# Designing a minibinder against the Ner winged helix-turn-helix domain

The target was the Ner winged helix-turn-helix DNA-binding domain-containing protein from Eubacteriales; the sequence used may be only one domain of it. The binder was a 78-residue minibinder. Every structure here is a computer model and every effect on binding is a prediction, so any of them may be mistaken.

Target sequence: MGKSDSTGKGMKPEEIRAAMYLNRVKLKDIANDAGVSIGRIHQVIYKIGRNKGYRIRPYIAKAIGKTVEEVWPDETNKESGEACQRACL

Starting design: SPMEKFFIKVFKIVFETKAKKASKKIQKEVKKLLDEEVEKMKKVAEENKGKGYEELEEILDKFMEKSIEKLDKILAKD

The two are predicted to dock like this:
């Protein structure tokens, strides 16, 4: 068993935003790609409100070169993390 | 303000990450720039705190972009 864990830590809002600057990605680009306002992207990053933004999260993760699971591990396994765990061969 | 505090945390992460491999001399220059830019950002945020959430975020984002340009110039000296 290597040191690769499939879940656990994720990224803090400030780490996500910093990754955007480090990858030279603008909120405008993500917002345009996802078809939402810039403020909506920012709110998803901050985890503001009850709307988790599941539709928007893939656009953010892609922009910073991460999988959705790497950024939000416990809320991105809609295909069942258990099924992935058992079906990974 | 919450957005100001958030951007300060973002500043520190960006600057530390980009300067991590730099020489000690360059890291000291980066730290001076970081301190200066954080103080300027606080003033910009205070001057604009009456604006809406999205407008303030855009203003601080533009400030951050300019600060990163200054950082990149310092790092290019390495």
């Amino acid at each position: 068993m290597g040191k690769s864990d499939s879940t656990g830590k994720g990224m803090k809002p400030e780490e996500i935003r910093a990754a955007m600057y480090l990858n030279r990605v603008k909120l405008k680009d993500i917002a345009n790609d996802a078809g939402v306002s810039i403020g909506r992207i920012h709110q998803v990053i901050y985890k503001i409100g009850r709307n988790k933004g599941y539709r928007i999260r893939p656009y953010i993760a892609k922009a910073i070169g991460k999988t959705v699971e790497e950024v939000w591990p416990d809320e991105t396994n809609k295909e069942s993390g258990e099924a992935c765990q058992r079906a990974c061969l | 303000s919450p957005m100001e505090k958030f951007f300060i945390k973002v500043f520190k992460i960006v600057f530390e990450t980009k300067a991590k491999k730099a020489s000690k001399k360059i890291q000291k220059e980066v730290k001076k720039l970081l301190d200066e830019e954080v103080e300027k950002m606080k003033k910009v945020a205070e001057e604009n705190k009456g604006k809406g959430y999205e407008e303030l975020e855009e203003i601080l984002d533009k400030f951050m972009e300019k600060s990163i340009e200054k950082l990149d110039k310092i790092l290019a000296k390495d």

In the starting model, the binder laid two of its helices, helix 1 and helix 3, against the target. From helix 1, Phe6 covered target Pro13, Glu14, Arg17 and Tyr46, while Lys9, Val10, Ile13 and Val14 ran along Glu14, Glu15, Ala18 and Tyr21. Thr17 and Lys18 reached target Leu22. From helix 3, Glu57 and Asp61 both formed salt bridges with target Arg17, Tyr53 hydrogen-bonded to His42, and Met64 and Ile68 rested on Tyr21. Glu65 paired with target Lys26. The site therefore mixes greasy patches with charged and polar groups.

Mutations were tried in small groups on the parent, meaning the design with the best prediction so far.

## 1. Phe6→Pro/Glu54→Leu

Binder Phe6, near the start of helix 1, lay across target Pro13, Glu14, Arg17 and Tyr46. Glu54, on helix 3, only grazed target Gly39. The double mutant was predicted to improve binding and became the parent. Pro6 kept just a faint touch on Glu14, but Leu54 now sat firmly on Gly39, and the unchanged Glu57 also reached target Leu27. Leucine's nonpolar side chain probably suits this spot better than a charged one, though the two mutations were not separated.

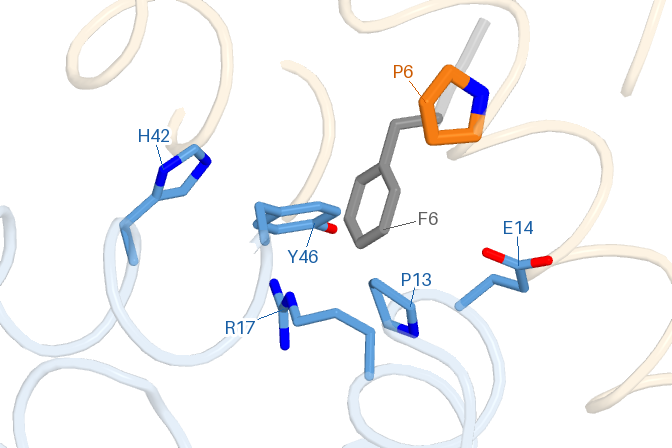
Binder Phe6→Pro, with the old side chain in gray, the new one in orange and target Pro13, Glu14, Arg17, His42 and Tyr46 in blue. In every panel, a dashed line is a polar contact in that particular model; the discussion ignores those that don't recur across predictions.

## 2. Val14→Met/Glu57→Met

Val14, midway along helix 1, rested on target Ala18. Glu57, on helix 3, held a salt bridge with target Arg17 and touched Leu27 and His42. This design was predicted to impair binding severely, and the parent stayed. Met14 shifted to target Tyr21 and Leu22, while Met57 kept Leu27 and His42 but had no charge to offer Arg17. Losing a polar side chain at 57 may have contributed, but the longer residue at 14 could equally be to blame.

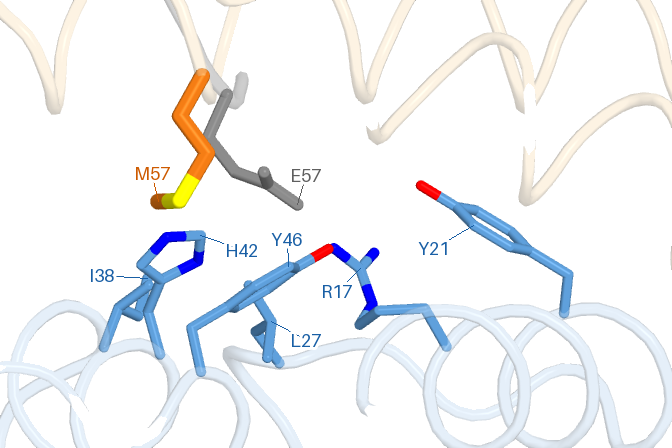
Binder Glu57→Met, shown with target Arg17, Tyr21, Leu27, Ile38, His42 and Tyr46.

## 3. Lys9→Asn/Ile13→Lys/Val14→Phe

All three positions lie on helix 1. Lys9 paired with target Glu14, Ile13 nestled against Glu14, Glu15 and Ala18, and Val14 sat on Ala18. The triple mutant fell far behind in the prediction, so the parent was kept. Asn9 still touched Glu14 but without the salt bridge; Lys13 kept Glu15 and Ala18; Phe14 moved to Tyr21 and Leu22. The binder's Asp61 also lost its salt bridge with Arg17. A charged lysine in place of a greasy isoleucine was probably unwelcome beside Ala18, but no single mutation can be blamed.

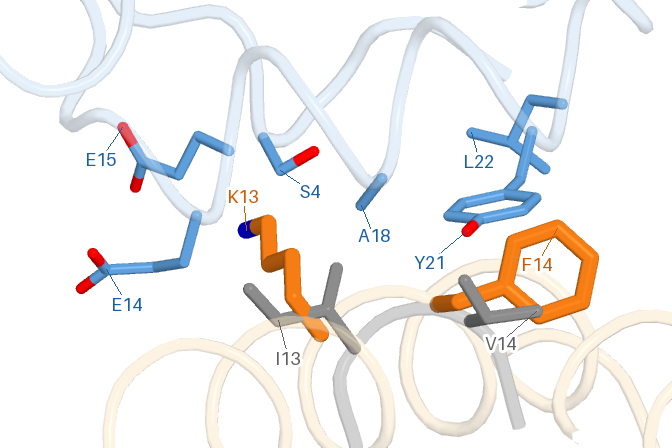
Binder Ile13→Lys and Val14→Phe, shown with target Ser4, Glu14, Glu15, Ala18, Tyr21 and Leu22.

## 4. Val10→Thr/Glu65→Asp

Val10, on helix 1, touched target Glu14, Arg17, Ala18 and Tyr21. Glu65, towards the end of helix 3, formed a salt bridge with target Lys26. The pair came out ahead in the prediction and became the new parent. Thr10 hydrogen-bonded to the backbone of Glu14 while still covering Arg17, Ala18 and Tyr21, and Asp65 kept the Lys26 pairing. Met3 and Tyr53 of the binder also gained contact with target Tyr46 and Ile48. Threonine's small polar group, added at little cost in size, is a plausible source of the gain.

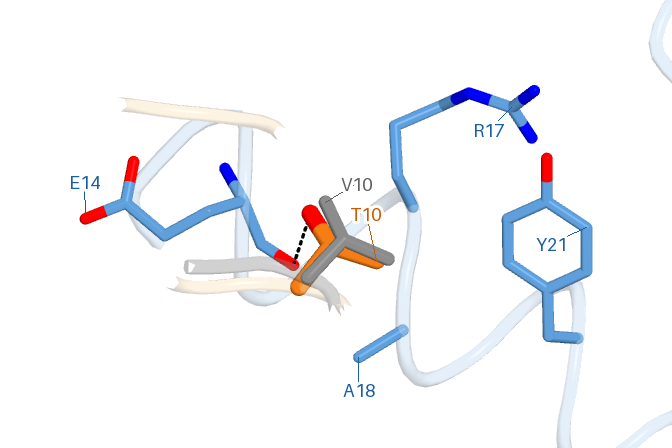
Binder Val10→Thr, shown with target Glu14, Arg17, Ala18 and Tyr21.

## 5. Pro2→Phe/Lys40→Glu

Pro2, in the loop before helix 1, and Lys40, on helix 2, had no lasting contact with the target. The mutations were predicted to be tolerated, with binding essentially unchanged, and the parent was retained. Phe2 found target Ile48, a sensible match of two nonpolar groups, but the binder's Val14 let go of Tyr21. Glu40 remained away from the target. The new contact and the lost one may have roughly balanced.

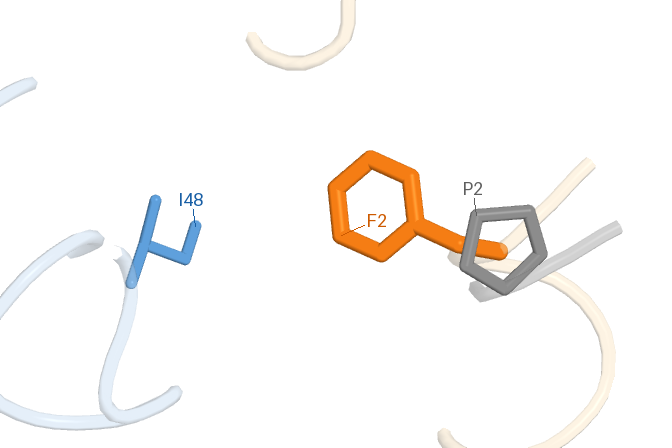
Binder Pro2→Phe, shown with target Ile48.

## 6. Thr10→Arg/Ile13→Leu/Ile68→Ser

Thr10 held the backbone of target Glu14 and covered Arg17, Ala18 and Tyr21. Ile13 lay on Glu14, Glu15 and Ala18, and Ile68, on helix 3, covered Tyr21. The design was expected to be a much weaker binder, leaving the parent in place. Arg10 gained a hydrogen bond to target Tyr46 but sat near Arg17, a like charge. Leu13 kept its neighbors, whereas Ser68 hardly reached Tyr21. Repulsion at 10 and lost greasy cover at 68 are both likely causes, and cannot be told apart here.

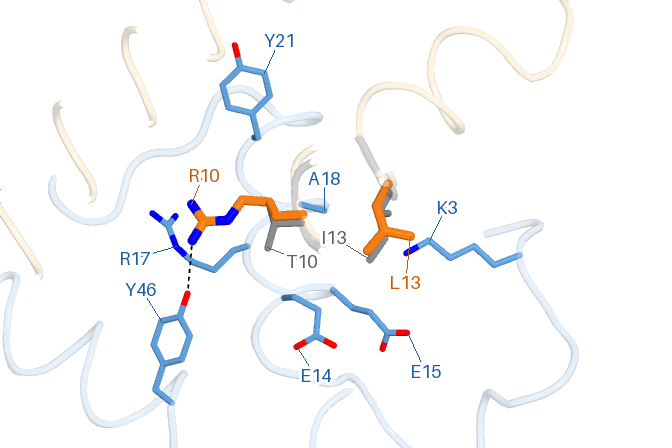
Binder Thr10→Arg and Ile13→Leu, shown with target Lys3, Glu14, Glu15, Arg17, Ala18, Tyr21 and Tyr46.

## 7. Val30→Ala/Leu34→Ala/Glu57→Ser

Val30 and Leu34, on helix 2, did not touch the target. Glu57 bridged to target Arg17 and rested on Leu27 and His42. Together the mutations were predicted to be advantageous, and the design became the parent. Ser57 gave up Arg17 and Leu27 but hydrogen-bonded to His42, while Val14 moved from target Tyr21 to Leu22. A small polar residue seems to fit beside His42, and the salt bridge from 57 was evidently dispensable in the model. Any share owed to the two alanines is unknown.

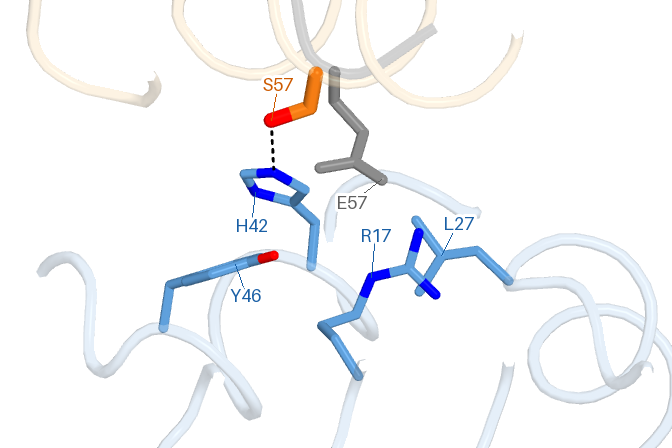
Binder Glu57→Ser, shown with target Arg17, Leu27, His42 and Tyr46.

## 8. Lys9→Glu/Leu54→Phe

Lys9 touched target Glu14, and Leu54 covered Gly39 and His42. A predicted loss followed, and the parent stood. Glu9 remained beside Glu14, putting two negative charges together, while Phe54 lost its hold on the target altogether. Met3 also came away from His42 and Tyr46. Phenylalanine's bulk may not fit where leucine did, and the charge reversal at 9 probably did not help.

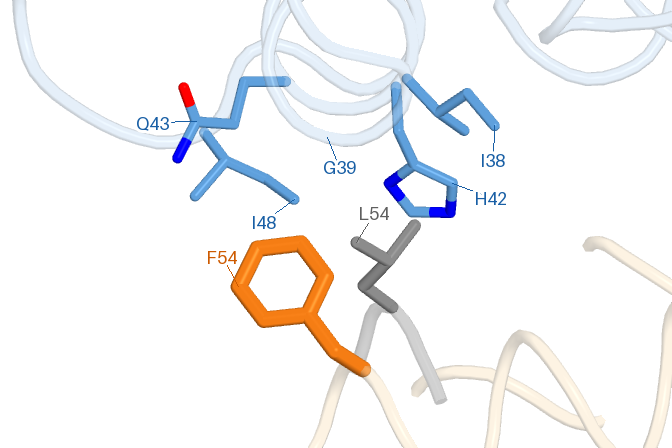
Binder Leu54→Phe, shown with target Ile38, Gly39, His42, Gln43 and Ile48.

## 9. Phe7→Trp/Lys18→Tyr

Phe7 brushed target Arg17, Tyr21 and Tyr46 from helix 1, and Lys18, further along, lay on Leu22. This design was predicted to be strongly damaging, and the parent was unchanged. Trp7 made no lasting contact, Tyr18 still covered Leu22, and Ser57 lost its packing against His42. These modest changes do not explain so large a drop.

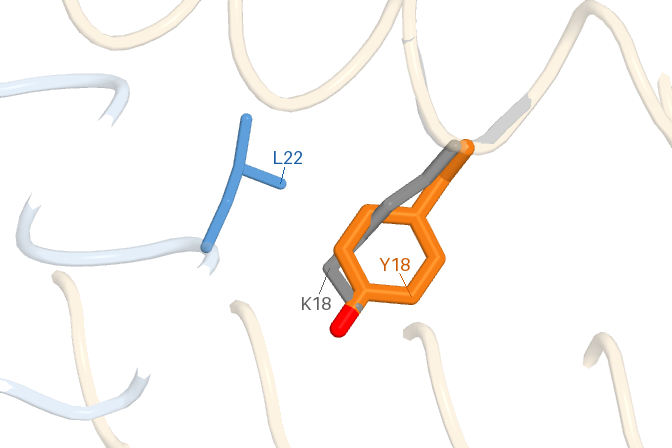
Binder Lys18→Tyr, shown with target Leu22.

## 10. Phe7→Leu/Ser57→Pro/Glu58→Thr

Phe7 again had only its light touch on target Arg17, Tyr21 and Tyr46. Ser57 hydrogen-bonded to His42, and neighboring Glu58 skimmed Ile38. No real change in binding was predicted, so the parent stayed. Leu7 lost the target, Pro57 swapped the hydrogen bond for nonpolar contact with Ile38 and His42, and Thr58 still skimmed Ile38. Leu54 also left His42. The contact with Ile38 may have offset what was lost.

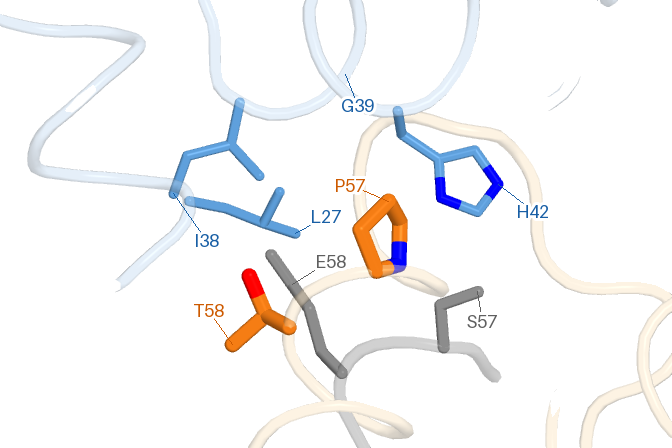
Binder Ser57→Pro and Glu58→Thr, shown with target Leu27, Ile38, Gly39 and His42.

## 11. Ile13→Met/Asp61→Ile

Ile13 covered target Glu14, Glu15 and Ala18. Asp61, on helix 3, made a salt bridge with Arg17 and a hydrogen bond to Tyr21. The design came out behind in the prediction and was not carried forward. Met13 kept all its neighbors, but Ile61 moved to Leu27 and gave up both polar interactions. A nonpolar side chain cannot replace the negative charge facing Arg17, which is the likeliest reason, although the methionine was not tested alone.

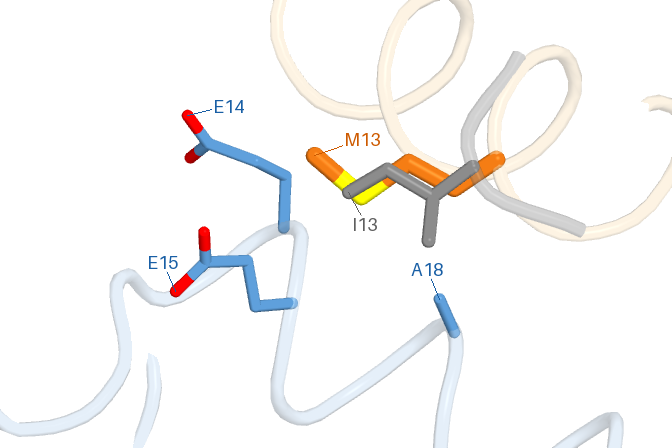
Binder Ile13→Met, shown with target Glu14, Glu15 and Ala18.

## 12. Glu58→Asp/Ile68→Lys

Glu58 skimmed target Ile38, and Ile68 lay on Tyr21. The pair was expected to be a weaker binder, and the parent remained. Asp58 lost its slight contact. Lys68 hydrogen-bonded to the backbone of Tyr21 but no longer covered that residue, and Met3 and Tyr53 lost contacts elsewhere. One hydrogen bond probably did not repay the loss of isoleucine's greasy surface.

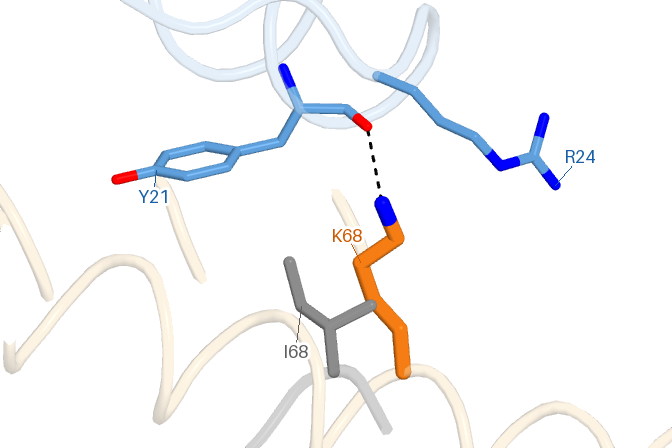
Binder Ile68→Lys, shown with target Tyr21 and Arg24.

## 13. Met3→Phe/Thr10→Arg

Met3, at the start of helix 1, covered target His42 and Tyr46. Thr10 held the Glu14 backbone and lay on Arg17, Ala18 and Tyr21. A large predicted loss resulted, and the parent was kept. Phe3 made no lasting contact, and Arg10 again sat near Arg17 without the Glu14 hydrogen bond. Ser57 also lost His42. Like charges at 10 offer one probable reason; the lost methionine contact may be another.

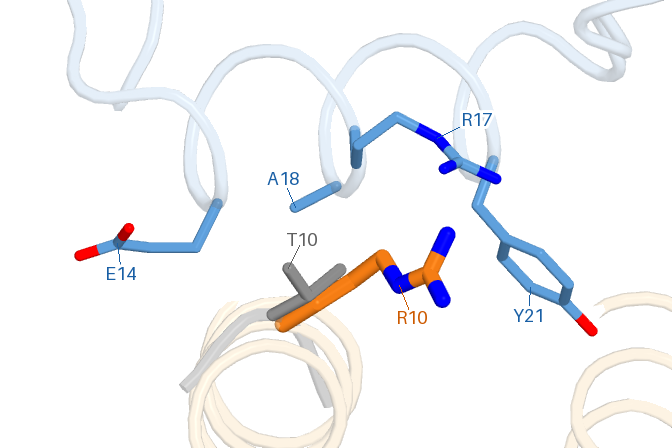
Binder Thr10→Arg, shown with target Glu14, Arg17, Ala18 and Tyr21.

## 14. Thr17→Ile/Asp65→Glu

Thr17 rested on target Leu22 from helix 1, while Asp65 now just grazed Tyr21. The mutations were predicted to impair binding, so the parent held. Ile17 stayed on Leu22, and Glu65 packed against Tyr21 and regained a salt bridge with Lys26. On contacts alone this looked like an improvement, so they do not account for the result.

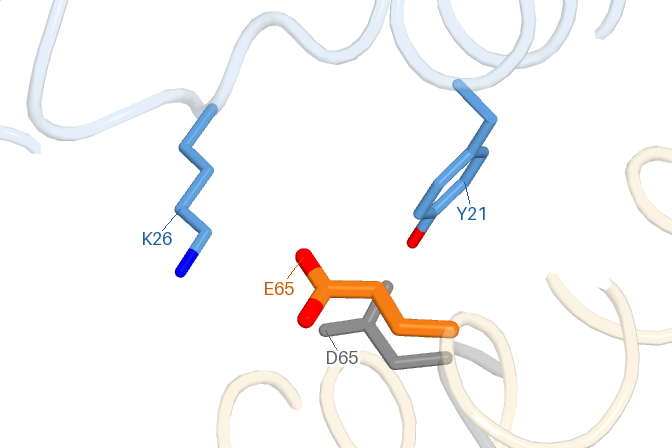
Binder Asp65→Glu, shown with target Tyr21 and Lys26.

## 15. Met3→Lys/Ile68→Tyr

Met3 covered target His42 and Tyr46, and Ile68 covered Tyr21. This design was predicted to bind far more weakly, and the parent was left as it was. Lys3 made no lasting contact, and Tyr68 remained on Tyr21. Val14 lost Leu22, and Asp61 lost its packing on Tyr21. A charged lysine is a poor stand-in for methionine's nonpolar contact, which may explain part of the drop.

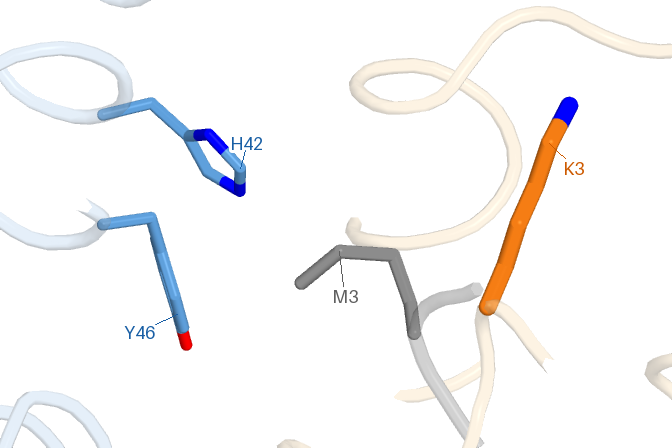
Binder Met3→Lys, shown with target His42 and Tyr46.

## 16. Lys9→Met/Met64→Ile

Lys9 lay beside target Glu14, and Met64, on helix 3, rested on Tyr21. The double mutant came out behind in the prediction, and the parent was retained. Met9 and Ile64 kept those same neighbors, and the backbone of Asp61 gained a hydrogen bond to Tyr21, but Met3 and Leu54 lost contacts. Removing lysine's positive charge beside Glu14 may have cost something.

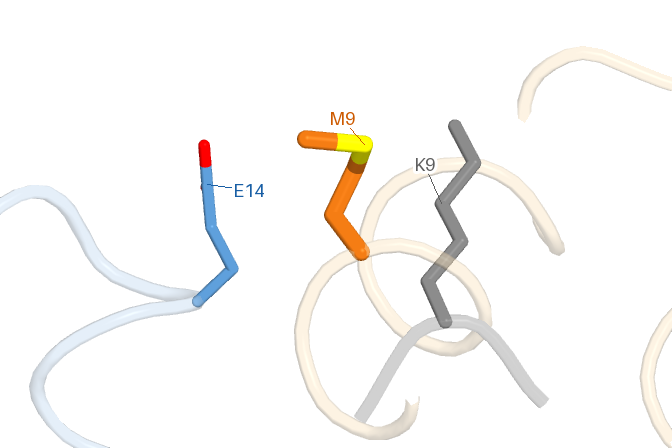
Binder Lys9→Met, shown with target Glu14.

## The best design

The best design was the parent set by design 7, carrying Phe6→Pro/Val10→Thr/Val30→Ala/Leu34→Ala/Glu54→Leu/Glu57→Ser/Glu65→Asp. It was predicted to bind far better than the starting design, through a confidently modelled interface.

Final design: SPMEKPFIKTFKIVFETKAKKASKKIQKEAKKLADEEVEKMKKVAEENKGKGYLELSEILDKFMDKSIEKLDKILAKD

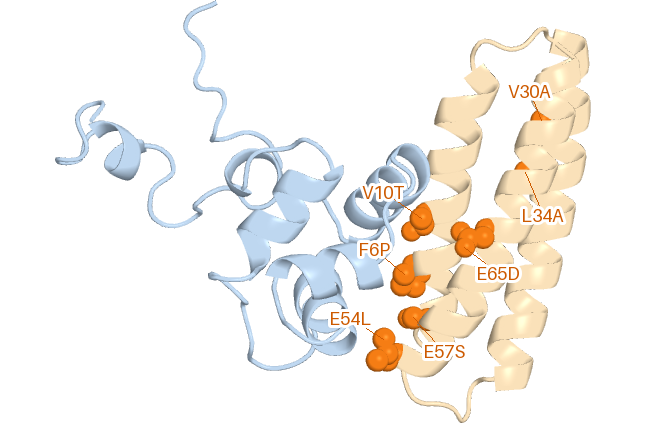
The whole final complex, with the target in pale blue, the binder in pale orange and the side chains that differ from the start as orange spheres.

## What this target wants from a binder

The predictions favor two binder helices that share the work. On helix 1, position 10 seems to want a small polar residue: threonine reached the backbone of target Glu14, while both designs with arginine, close to target Arg17, fell far behind. Position 9 favors lysine beside Glu14, since asparagine, glutamate and methionine all appeared in weaker designs. Isoleucine at 13 and methionine at 3 also look worth keeping; every design that replaced either fell behind, always with other mutations present.

On helix 3, leucine at 54 suits Gly39 and His42, where phenylalanine lost contact. Position 57 is more forgiving: serine appeared in a winning design and proline in a neutral one, so neither the salt bridge to Arg17 nor the hydrogen bond to His42 seems essential there. Aspartate at 61 is the better place for a negative charge facing Arg17. Isoleucine at 68 provides nonpolar cover for Tyr21, and serine, lysine and tyrosine there all came in weaker designs.

The predictions advise against positive charge near Arg17, negative charge beside Glu14, and bulk where leucine 54 sits. They also warn against judging by contacts alone, because a regained salt bridge to Lys26 did not rescue its design. Most mutations were tested together, so these preferences are leads for single-mutation tests, not settled rules.